The starting design is an 86-residue, three-helix minibinder, and its target is a methylated-DNA–[protein]-cysteine S-methyltransferase from Actinophytocola sp. All structures and binding effects described here are computed predictions, not experimental findings.

Target sequence: MKVWTFVDSPVGRLVLVGVERPGGVVVLDSVSVGGVAPGGARHEPGALREVAEELRGYFAGEVREFGVEHTERGTEFQRRVWAEVERIPYGTSVTYGQLAERVGAPRDRVRAVAAAVGANPLLVVRPCHRVLGAGGSLTGYAGGVPAKRFLLVHEGVLQAELV

Starting binder sequence: HDLDFDDFDLEGLTDEEFDIFMRLYHELLRRVRNRLQRGGFDDDEWDRIFNQFVRNFAQRFAQALPRYRGNLEALYRLFRRYARRQ

The two are predicted to dock like this:
């Protein structure tokens, strides 16, 4: 059974979906920016409290790493890419080419790596916003480019675009 | 396996074409996920429907691309409308 809650944030409402396991344990399944409440899922604020608190702490500047467990979605290739995304430290970034190199993907598969990054179901928690195009281009983000820019400014990767 | 583009040569696109593809891909993913999430489908049904949308998008994009190489703005508008109808 799936449960859901939300966390309001500077990038909009984050919708958190979890999967209930035997013994009442809830495992995080997705985080979306501006997502919709899932149909057929029970609204259960207490079931995802730890990740909700980590997200609030992240936006408050107090949390830089997420420690909660999550489901294993995706193909074998996607999971390899996502594992390397998870290793990108707070306040840093890599290009898609650098990420592909870390994954061990051939140089002519950088675009396949970029597509896998874009399919990440765990926005913010798995830091796909830290992956940039050549020259620092934001290129895209499942939560929208404004949200990606906000996250990068928040982490100190980019300077605020005031002028 | 379901988000694998091995049958569509992403690496053969120009930088501009790839940029357009990725913008549309993100929009499609967002819209289809929201629709499926609202529908309350079980995981197997969700995966089947999601993969059908992704495969259809990639196939249609590949079929349209030769006609629109001189006008990527028109290609973008065509497929943005397609994604919005999903």
């Amino acid at each position: 059974m799936k449960v859901w809650t939300f966390v309001d944030s500077p990038v909009g409402r984050l919708v958190l979906v979890g999967v209930e396991r035997p013994g009442g344990v809830v495992v995080l399944d997705s985080v979306s920016v501006g997502g919709v409440a899932p149909g057929g899922a029970r609204h259960e604020p207490g079931a995802l409290r730890e990740v909700a608190e980590e997200l609030r702490g992240y936006f408050a500047g107090e949390v830089r790493e997420f420690g909660v467990e999550h489901t294993e979605r995706g193909t074998e290739f996607q999971r390899r890419v996502w594992a390397e995304v998870e290793r990108i430290p707070y306040g840093t970034s890599v290009t898609y080419g650098q990420l592909a190199e870390r994954v061990g993907a051939p140089r002519d598969r950088v675009r396949a790596v970029a597509a896998a990054v874009g399919a990440n179901p765990l926005l913010v928690v798995r830091p796909c916003h830290r992956v940039l195009g050549a020259g620092g281009s934001l290129t895209g983000y499942a939560g929208g480019v404004p949200a990606k820019r906000f996250l990068l400014v928040h982490e100190g990767v980019l300077q605020a675009e005031l002028v | 396996h379901d988000l694998d583009f091995d049958d569509f040569d992403l690496e053969g696109l120009t930088d501009e074409e790839f940029d357009i593809f990725m913008r549309l891909y993100h929009e499609l993913l967002r819209r289809v996920r929201n629709r499926l999430q609202r529908g309350g489908f079980d995981d197997d049904e969700w995966d089947r429907i999601f993969n059908q949308f992704v495969r259809n998008f990639a196939q249609r994009f590949a079929q349209a691309l030769p006609r629109y190489r001189g006008n990527l703005e028109a290609l973008y508008r065509l497929f943005r409308r397609y994604a919005r109808r999903q």

The binder's acidic N-terminal loop and the beginning of its first helix gather around target Arg109 and Arg111. That helix then runs across a patch of small target residues, including Ala115, Gly118 and Ala119, and ends at the target loop from Val36 to Gly39. From the second helix, binder Asp43 forms a salt bridge with target Lys2.

The first variant combines Leu13→Pro and Gln37→Arg. Binder Leu13 makes a backbone hydrogen bond to target Arg111, while Gln37 hydrogen-bonds to the backbone of target Val36 and Gly39 and rests on Pro38. Against the starting design, predicted binding is a tie, and neither mutation is kept. Proline packs on Arg111 without the bond, and arginine reaches target Ser32. The binder shifts, gaining contact with target Tyr96 and Ser137 as its Glu11 loosens, so gains and losses may cancel.

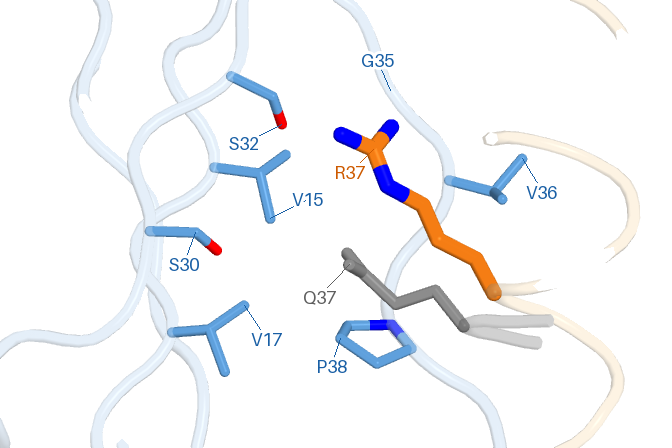
Gln37→Arg near target Ser32, Val36 and Pro38, with the old side chain in gray, the new one in orange and target residues in blue. Throughout, dashed lines are the polar contacts of just the one model drawn; the text follows the consensus of the predictions, so the two can differ.

Asn51→Gln lengthens a second-helix residue that has no stable contact with the target. The mutation is predicted to be neutral for binding and is set aside. The longer amide hydrogen-bonds to target Gln78, but such a bond may be worth little more than the bonds to water it replaces.

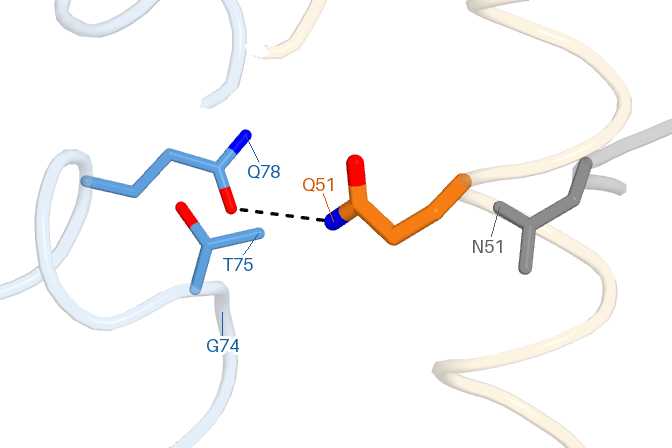
Asn51→Gln with target Gly74, Thr75 and Gln78.

Gln37→Asn shortens the side chain facing target Val36, Pro38 and Gly39. With this mutation, predicted binding rises, and the variant becomes the best design so far. Asparagine preserves the hydrogen bonds and adds packing on target Val36 and Ala37, while binder Asn34 gains a bond to the Val36 backbone. A more compact residue probably lets the helix end fit this loop more closely.

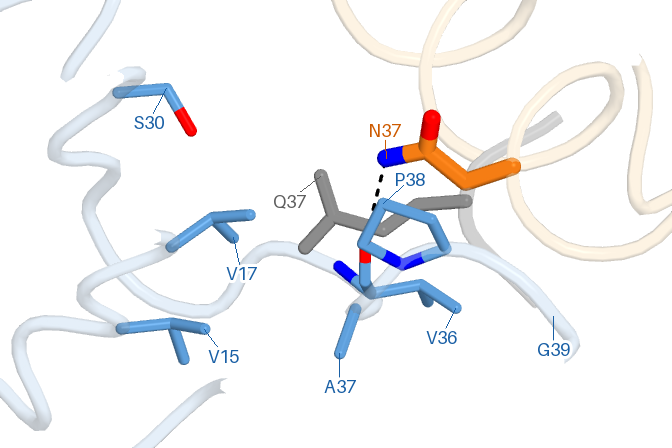
Gln37→Asn beside the target loop from Val36 to Gly39.

Leu13→Phe and Asn34→Phe replace, respectively, a residue whose backbone bonds to target Arg111 and one that bonds to and packs on target Val36. The computed effect is unfavorable, and both are discarded. Phe13 retains its bond. Phe34 still touches Val36 but loses the hydrogen bond, and binder Asn37 and Arg38 stop packing there. The ring may crowd the loop, although the two mutations are not separated.

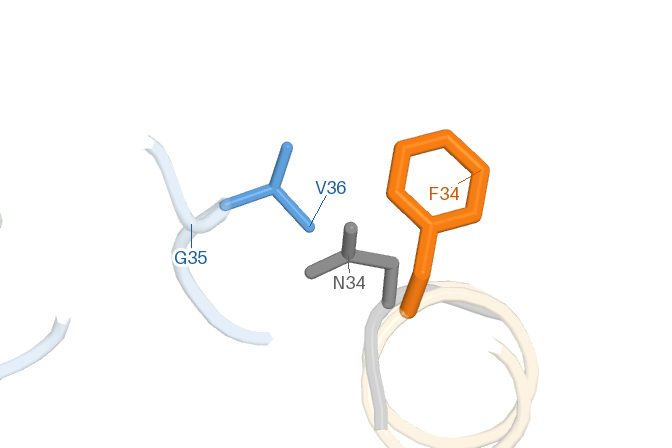
Asn34→Phe with target Gly35 and Val36.

The next variant carries Asn34→Asp, Asn37→Ala and Leu78→Ala. Both asparagines bond to the backbone of target Val36, whereas binder Leu78, in the third helix, makes no lasting target contact. Modelled binding goes down, so the best design so far stands. Asp34 preserves its contacts, but Ala37 gives up the Val36 bond and the packing on Val36 and target Ala37. Alanine may be too small here, and trimming Leu78 could also weaken the binder's fold.

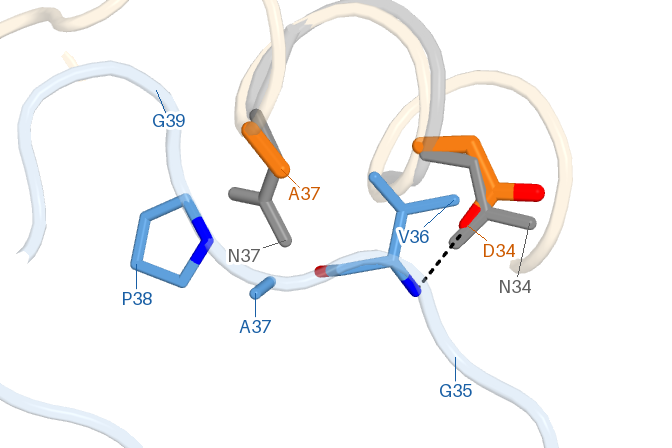
Asn37→Ala and Asn34→Asp along target Gly35 to Gly39.

His26→Asn and Leu29→His alter the middle of the first helix, where His26 lies on target Gly118, Gly140 and Tyr141, and Leu29 on target Ala119. The predicted advantage goes to the best design so far, by a wide margin. Asn26 packs only on Tyr141, His29 merely grazes the surface, and binder Tyr25 and Arg33 lose their hold on target Ala115 and Ala119. Removing one ring and adding a polar one nearby seems to unseat the helix from this shallow patch.

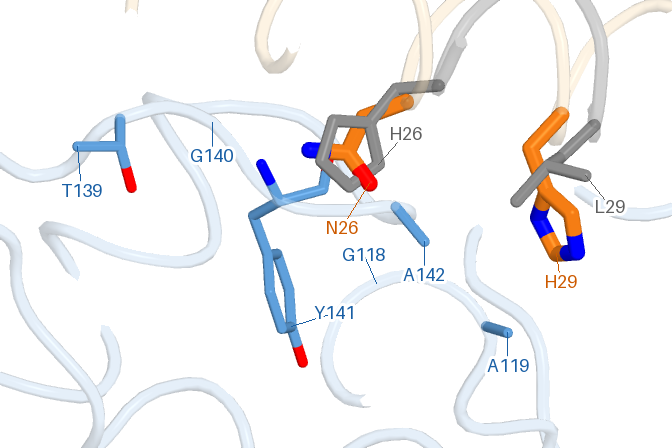
His26→Asn and Leu29→His with target Gly118, Ala119, Gly140, Tyr141 and Ala142.

Thr14→Ser changes a loop residue that only brushes target Arg111, and Asn37→Gln restores the original residue against target Val36 to Gly39. The pair is predicted to be unfavorable for binding and is dropped. Serine behaves like threonine, but glutamine loses the packing on target Val36 and Ala37, and binder Asn34 loses its hydrogen bond. This reverses the earlier gain, making position 37 the likelier cause.

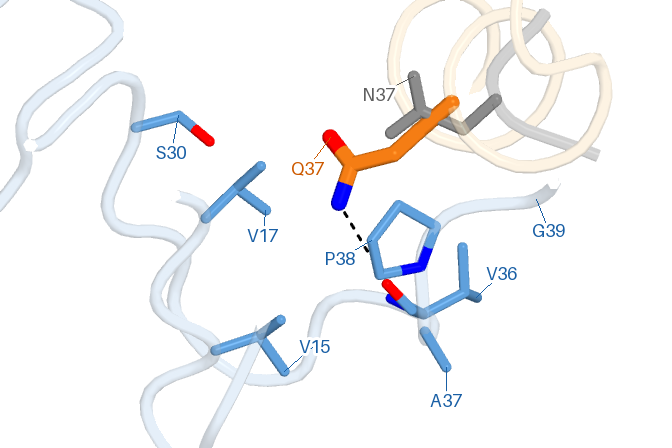
Asn37→Gln with target Val36, Ala37, Pro38 and Gly39.

Glu11→Asp is paired with Phe18→Tyr. Binder Glu11 packs on target Asp108, Arg109 and Arg111 and bonds to the backbone from Val110 to Ala112, while Phe18 lies on target Arg111 and Ala114. Given these mutations, expected binding drops, and neither is retained. Of those backbone bonds, aspartate keeps only the one to Arg111, and tyrosine leaves Ala114. Glutamate's reach plausibly matters for meeting the backbone amides at the start of this target helix, though tyrosine may share the cost.

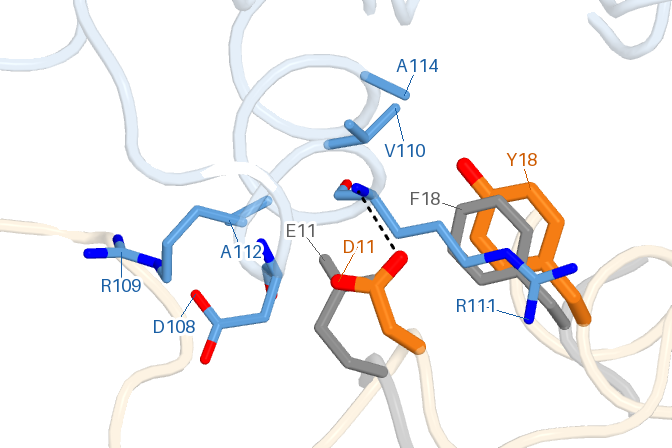
Glu11→Asp and Phe18→Tyr with target Asp108 to Ala112 and Ala114.

Arg38→Ile and Asp43→Glu replace a binder residue resting on target Val36 and the salt-bridge partner of target Lys2. Their modelled effect on binding is unfavorable, and they are not adopted. Isoleucine still packs on Val36. Glutamate touches Lys2 without a salt bridge and comes close to target Asp29, so an attraction appears to have been traded for a repulsion.

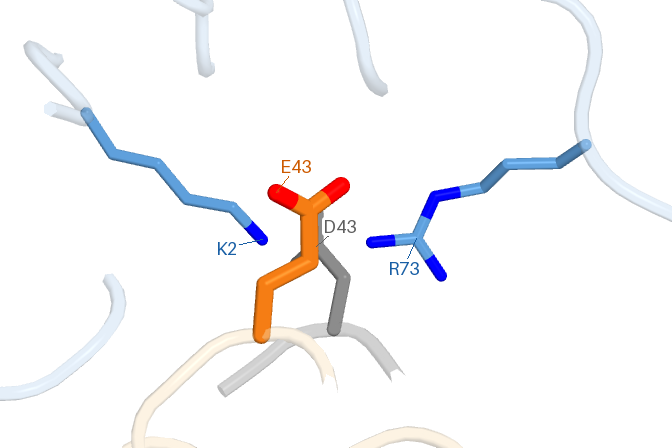
Asp43→Glu with target Lys2 and Arg73.

Asn37→Gln, at the contact with the target's Val36 loop, now accompanies Leu72→Tyr, at a third-helix position with no persistent target contact. Predicted binding goes down, and the variant is set aside. Tyr72 finds no partner, while Gln37 neither packs on nor bonds to Val36. A repeated loss with a different companion strengthens the case for asparagine over glutamine.

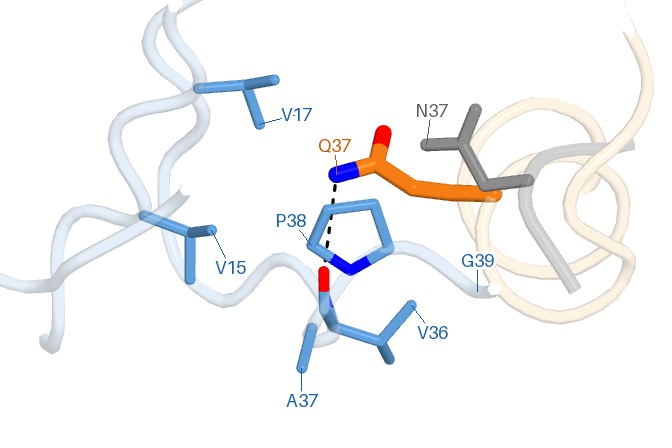
Asn37→Gln with target Val15, Val17 and Val36 to Gly39.

Leu3→Ser, Tyr25→Met and Arg38→Tyr are introduced together. Binder Leu3 packs on target Gln78, Tyr25 bonds to the backbone of target Ala115 and covers it and Gly118, and Arg38 touches target Val36. The computed advantage stays with the best design so far. Ser3 makes only glancing contact, Met25 packs without the bond, and Tyr38 moves to target Gly39 and Gly40 as binder Asn34 leaves Val36. With changes so dispersed, no single cause can be assigned.

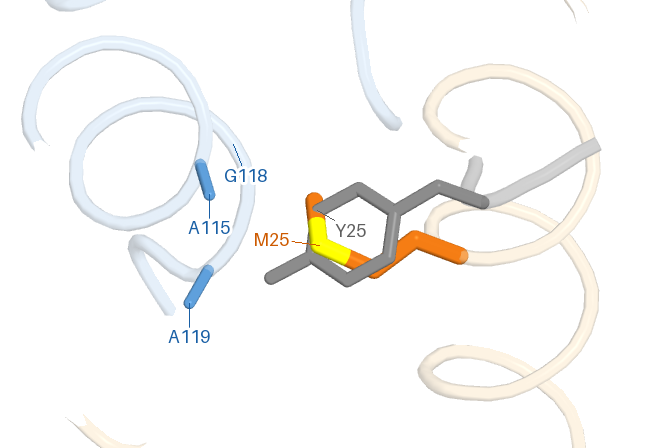
Tyr25→Met with target Ala115, Gly118 and Ala119.

Arg38→Ala, Asp43→Ser and Trp46→Glu alter the region around the turn into the second helix. Arg38 packs on target Val36, Asp43 pairs with target Lys2, and Trp46 scarcely reaches target Arg73. The combination is predicted to be favorable for binding, and all three mutations are carried forward. Glu46 forms salt bridges with Lys2 and Arg73, Ser43 hydrogen-bonds to target Asp29, and the backbones of binder Ala38 and Phe41 bond to target Gly39 and Lys2, respectively. The charges seem better matched, with an acid at the basic residues and a neutral hydroxyl at the acidic one, but credit belongs to the set.

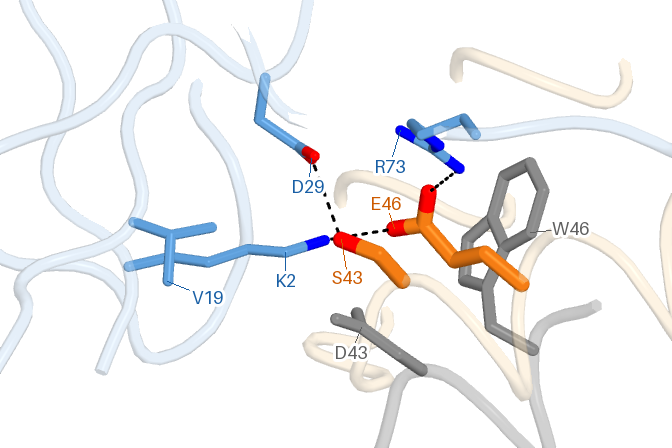
Asp43→Ser and Trp46→Glu with target Lys2, Val19, Asp29 and Arg73.

Asp15→Glu extends the first-helix acid that pairs with target Arg111. Expected binding stays level, and aspartate remains. Glutamate makes the same salt bridge, suggesting that the flexible arginine accommodates either length.

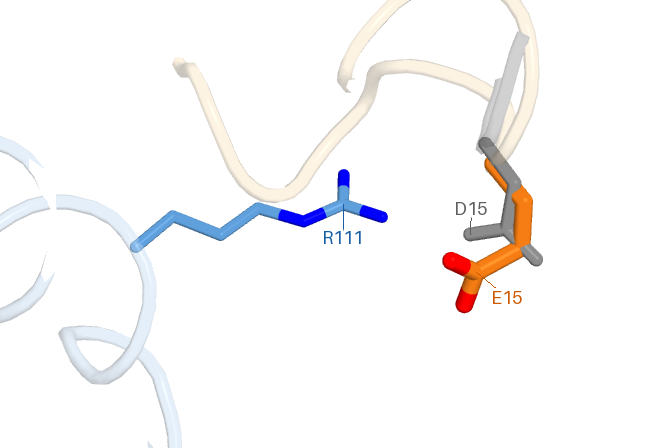
Asp15→Glu with target Arg111.

Leu13→Trp and Tyr25→Trp enlarge the residues bonded to target Arg111 and Ala115, with Tyr25 also covering target Gly118. The predicted effect is unfavorable, and neither is kept. Both hydrogen bonds survive and Trp13 adds packing on Arg111, but Trp25 leaves Gly118. Binder Glu11 also loses target Arg109, and Ala38 its bond to target Gly39. The added bulk may disturb the fit along the whole helix.

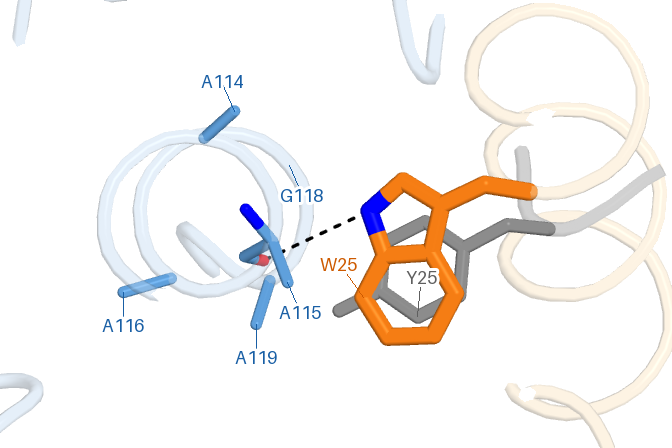
Tyr25→Trp with target Ala114 to Ala116, Gly118 and Ala119.

Leu29→Val comes with Asn37→Leu. Binder Leu29 packs on target Gly118 and Ala119, while Asn37 bonds to the backbone of target Val36 and Gly39 and touches Pro38. Modelled binding goes up, and this variant becomes the best design so far. Leucine gives up the Val36 bond but packs on both Val36 and Pro38, and Val29 only skims the target. Binder Ser43 and Asn51 gain bonds to target Lys2 and Gln78. Leucine resembles asparagine in shape, so fit may matter more than polarity at this valine-rich site, though Val29 could also help the helix settle.

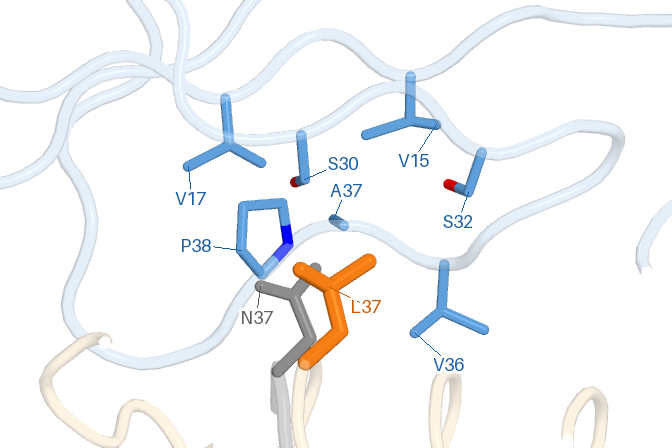
Asn37→Leu with target Val15, Val17, Val36, Ala37 and Pro38.

Tyr25→Phe removes the hydroxyl from the ring that covers target Ala115 and Gly118 and bonds to the former, and Phe53→Val changes a second-helix residue without regular target contact. The predicted comparison is a tie, leaving the design unchanged. Phe25 keeps the packing without the bond, and Val53 stays clear of the target. The ring may matter more than its hydroxyl, although a new salt bridge from binder Asp4 to target Arg109 could mask a loss.

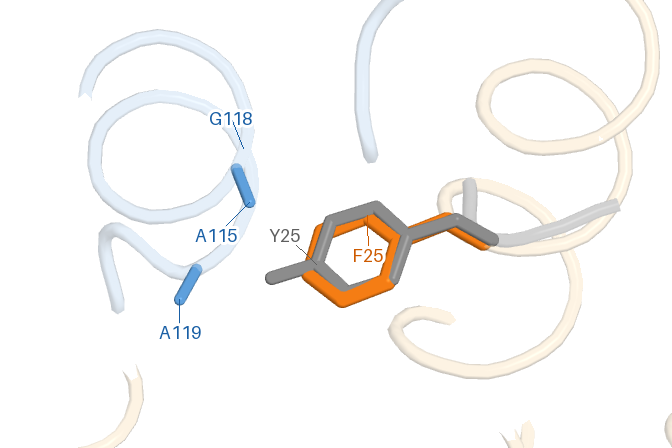
Tyr25→Phe with target Ala115, Gly118 and Ala119.

Phe5→Ile replaces a loop residue lying on target Ala115, and Tyr82→Glu a third-helix residue with no sustained target contact. Together they are computed to be neutral for binding and are not adopted. Neither new residue engages the target, which suggests that the Phe5 contact is dispensable.

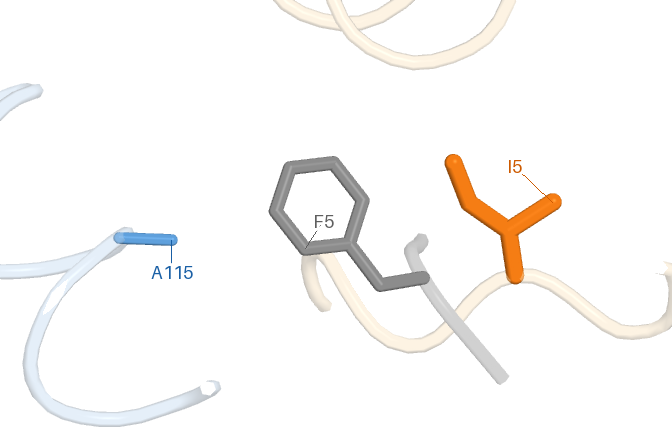
Phe5→Ile with target Ala115.

The best design overall differs from the start by Leu29→Val, Gln37→Leu, Arg38→Ala, Asp43→Ser and Trp46→Glu. It is predicted to bind far better, and its interface is modelled with confidence.

Final binder sequence: HDLDFDDFDLEGLTDEEFDIFMRLYHELVRRVRNRLLAGGFDSDEEDRIFNQFVRNFAQRFAQALPRYRGNLEALYRLFRRYARRQ

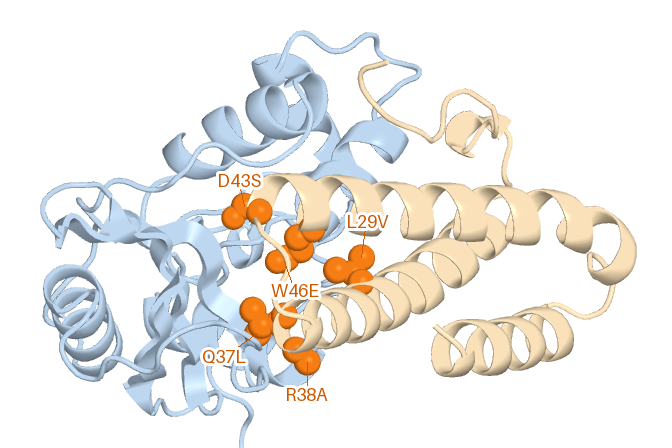
The final complex, with the target in pale blue, the binder in pale orange and side chains that differ from the start as orange spheres.

For this target, the predictions favor acids around target Arg109 and Arg111: binder Asp6, a full-length glutamate at position 11, and either acid at 15. Along the target's alanine- and glycine-rich surface, they favor keeping binder Phe18 and His26, with tyrosine or phenylalanine at 25 and a small nonpolar residue at 29. Position 37 does best with a compact, branched side chain, leucine or asparagine, against target Val36 and Pro38, followed by alanine at 38. At target Lys2, Asp29 and Arg73, the preferred arrangement is a neutral serine at binder position 43 with glutamate at 46, supported by Asp47.

The predictions argue against glutamine or alanine at binder position 37, glutamate at 43 near target Asp29, bulky rings at 13 together with 25 or 34, and above all the combination of Asn26 and His29. Most of these preferences come from grouped mutations, so they are firmer for the combinations than for any single residue.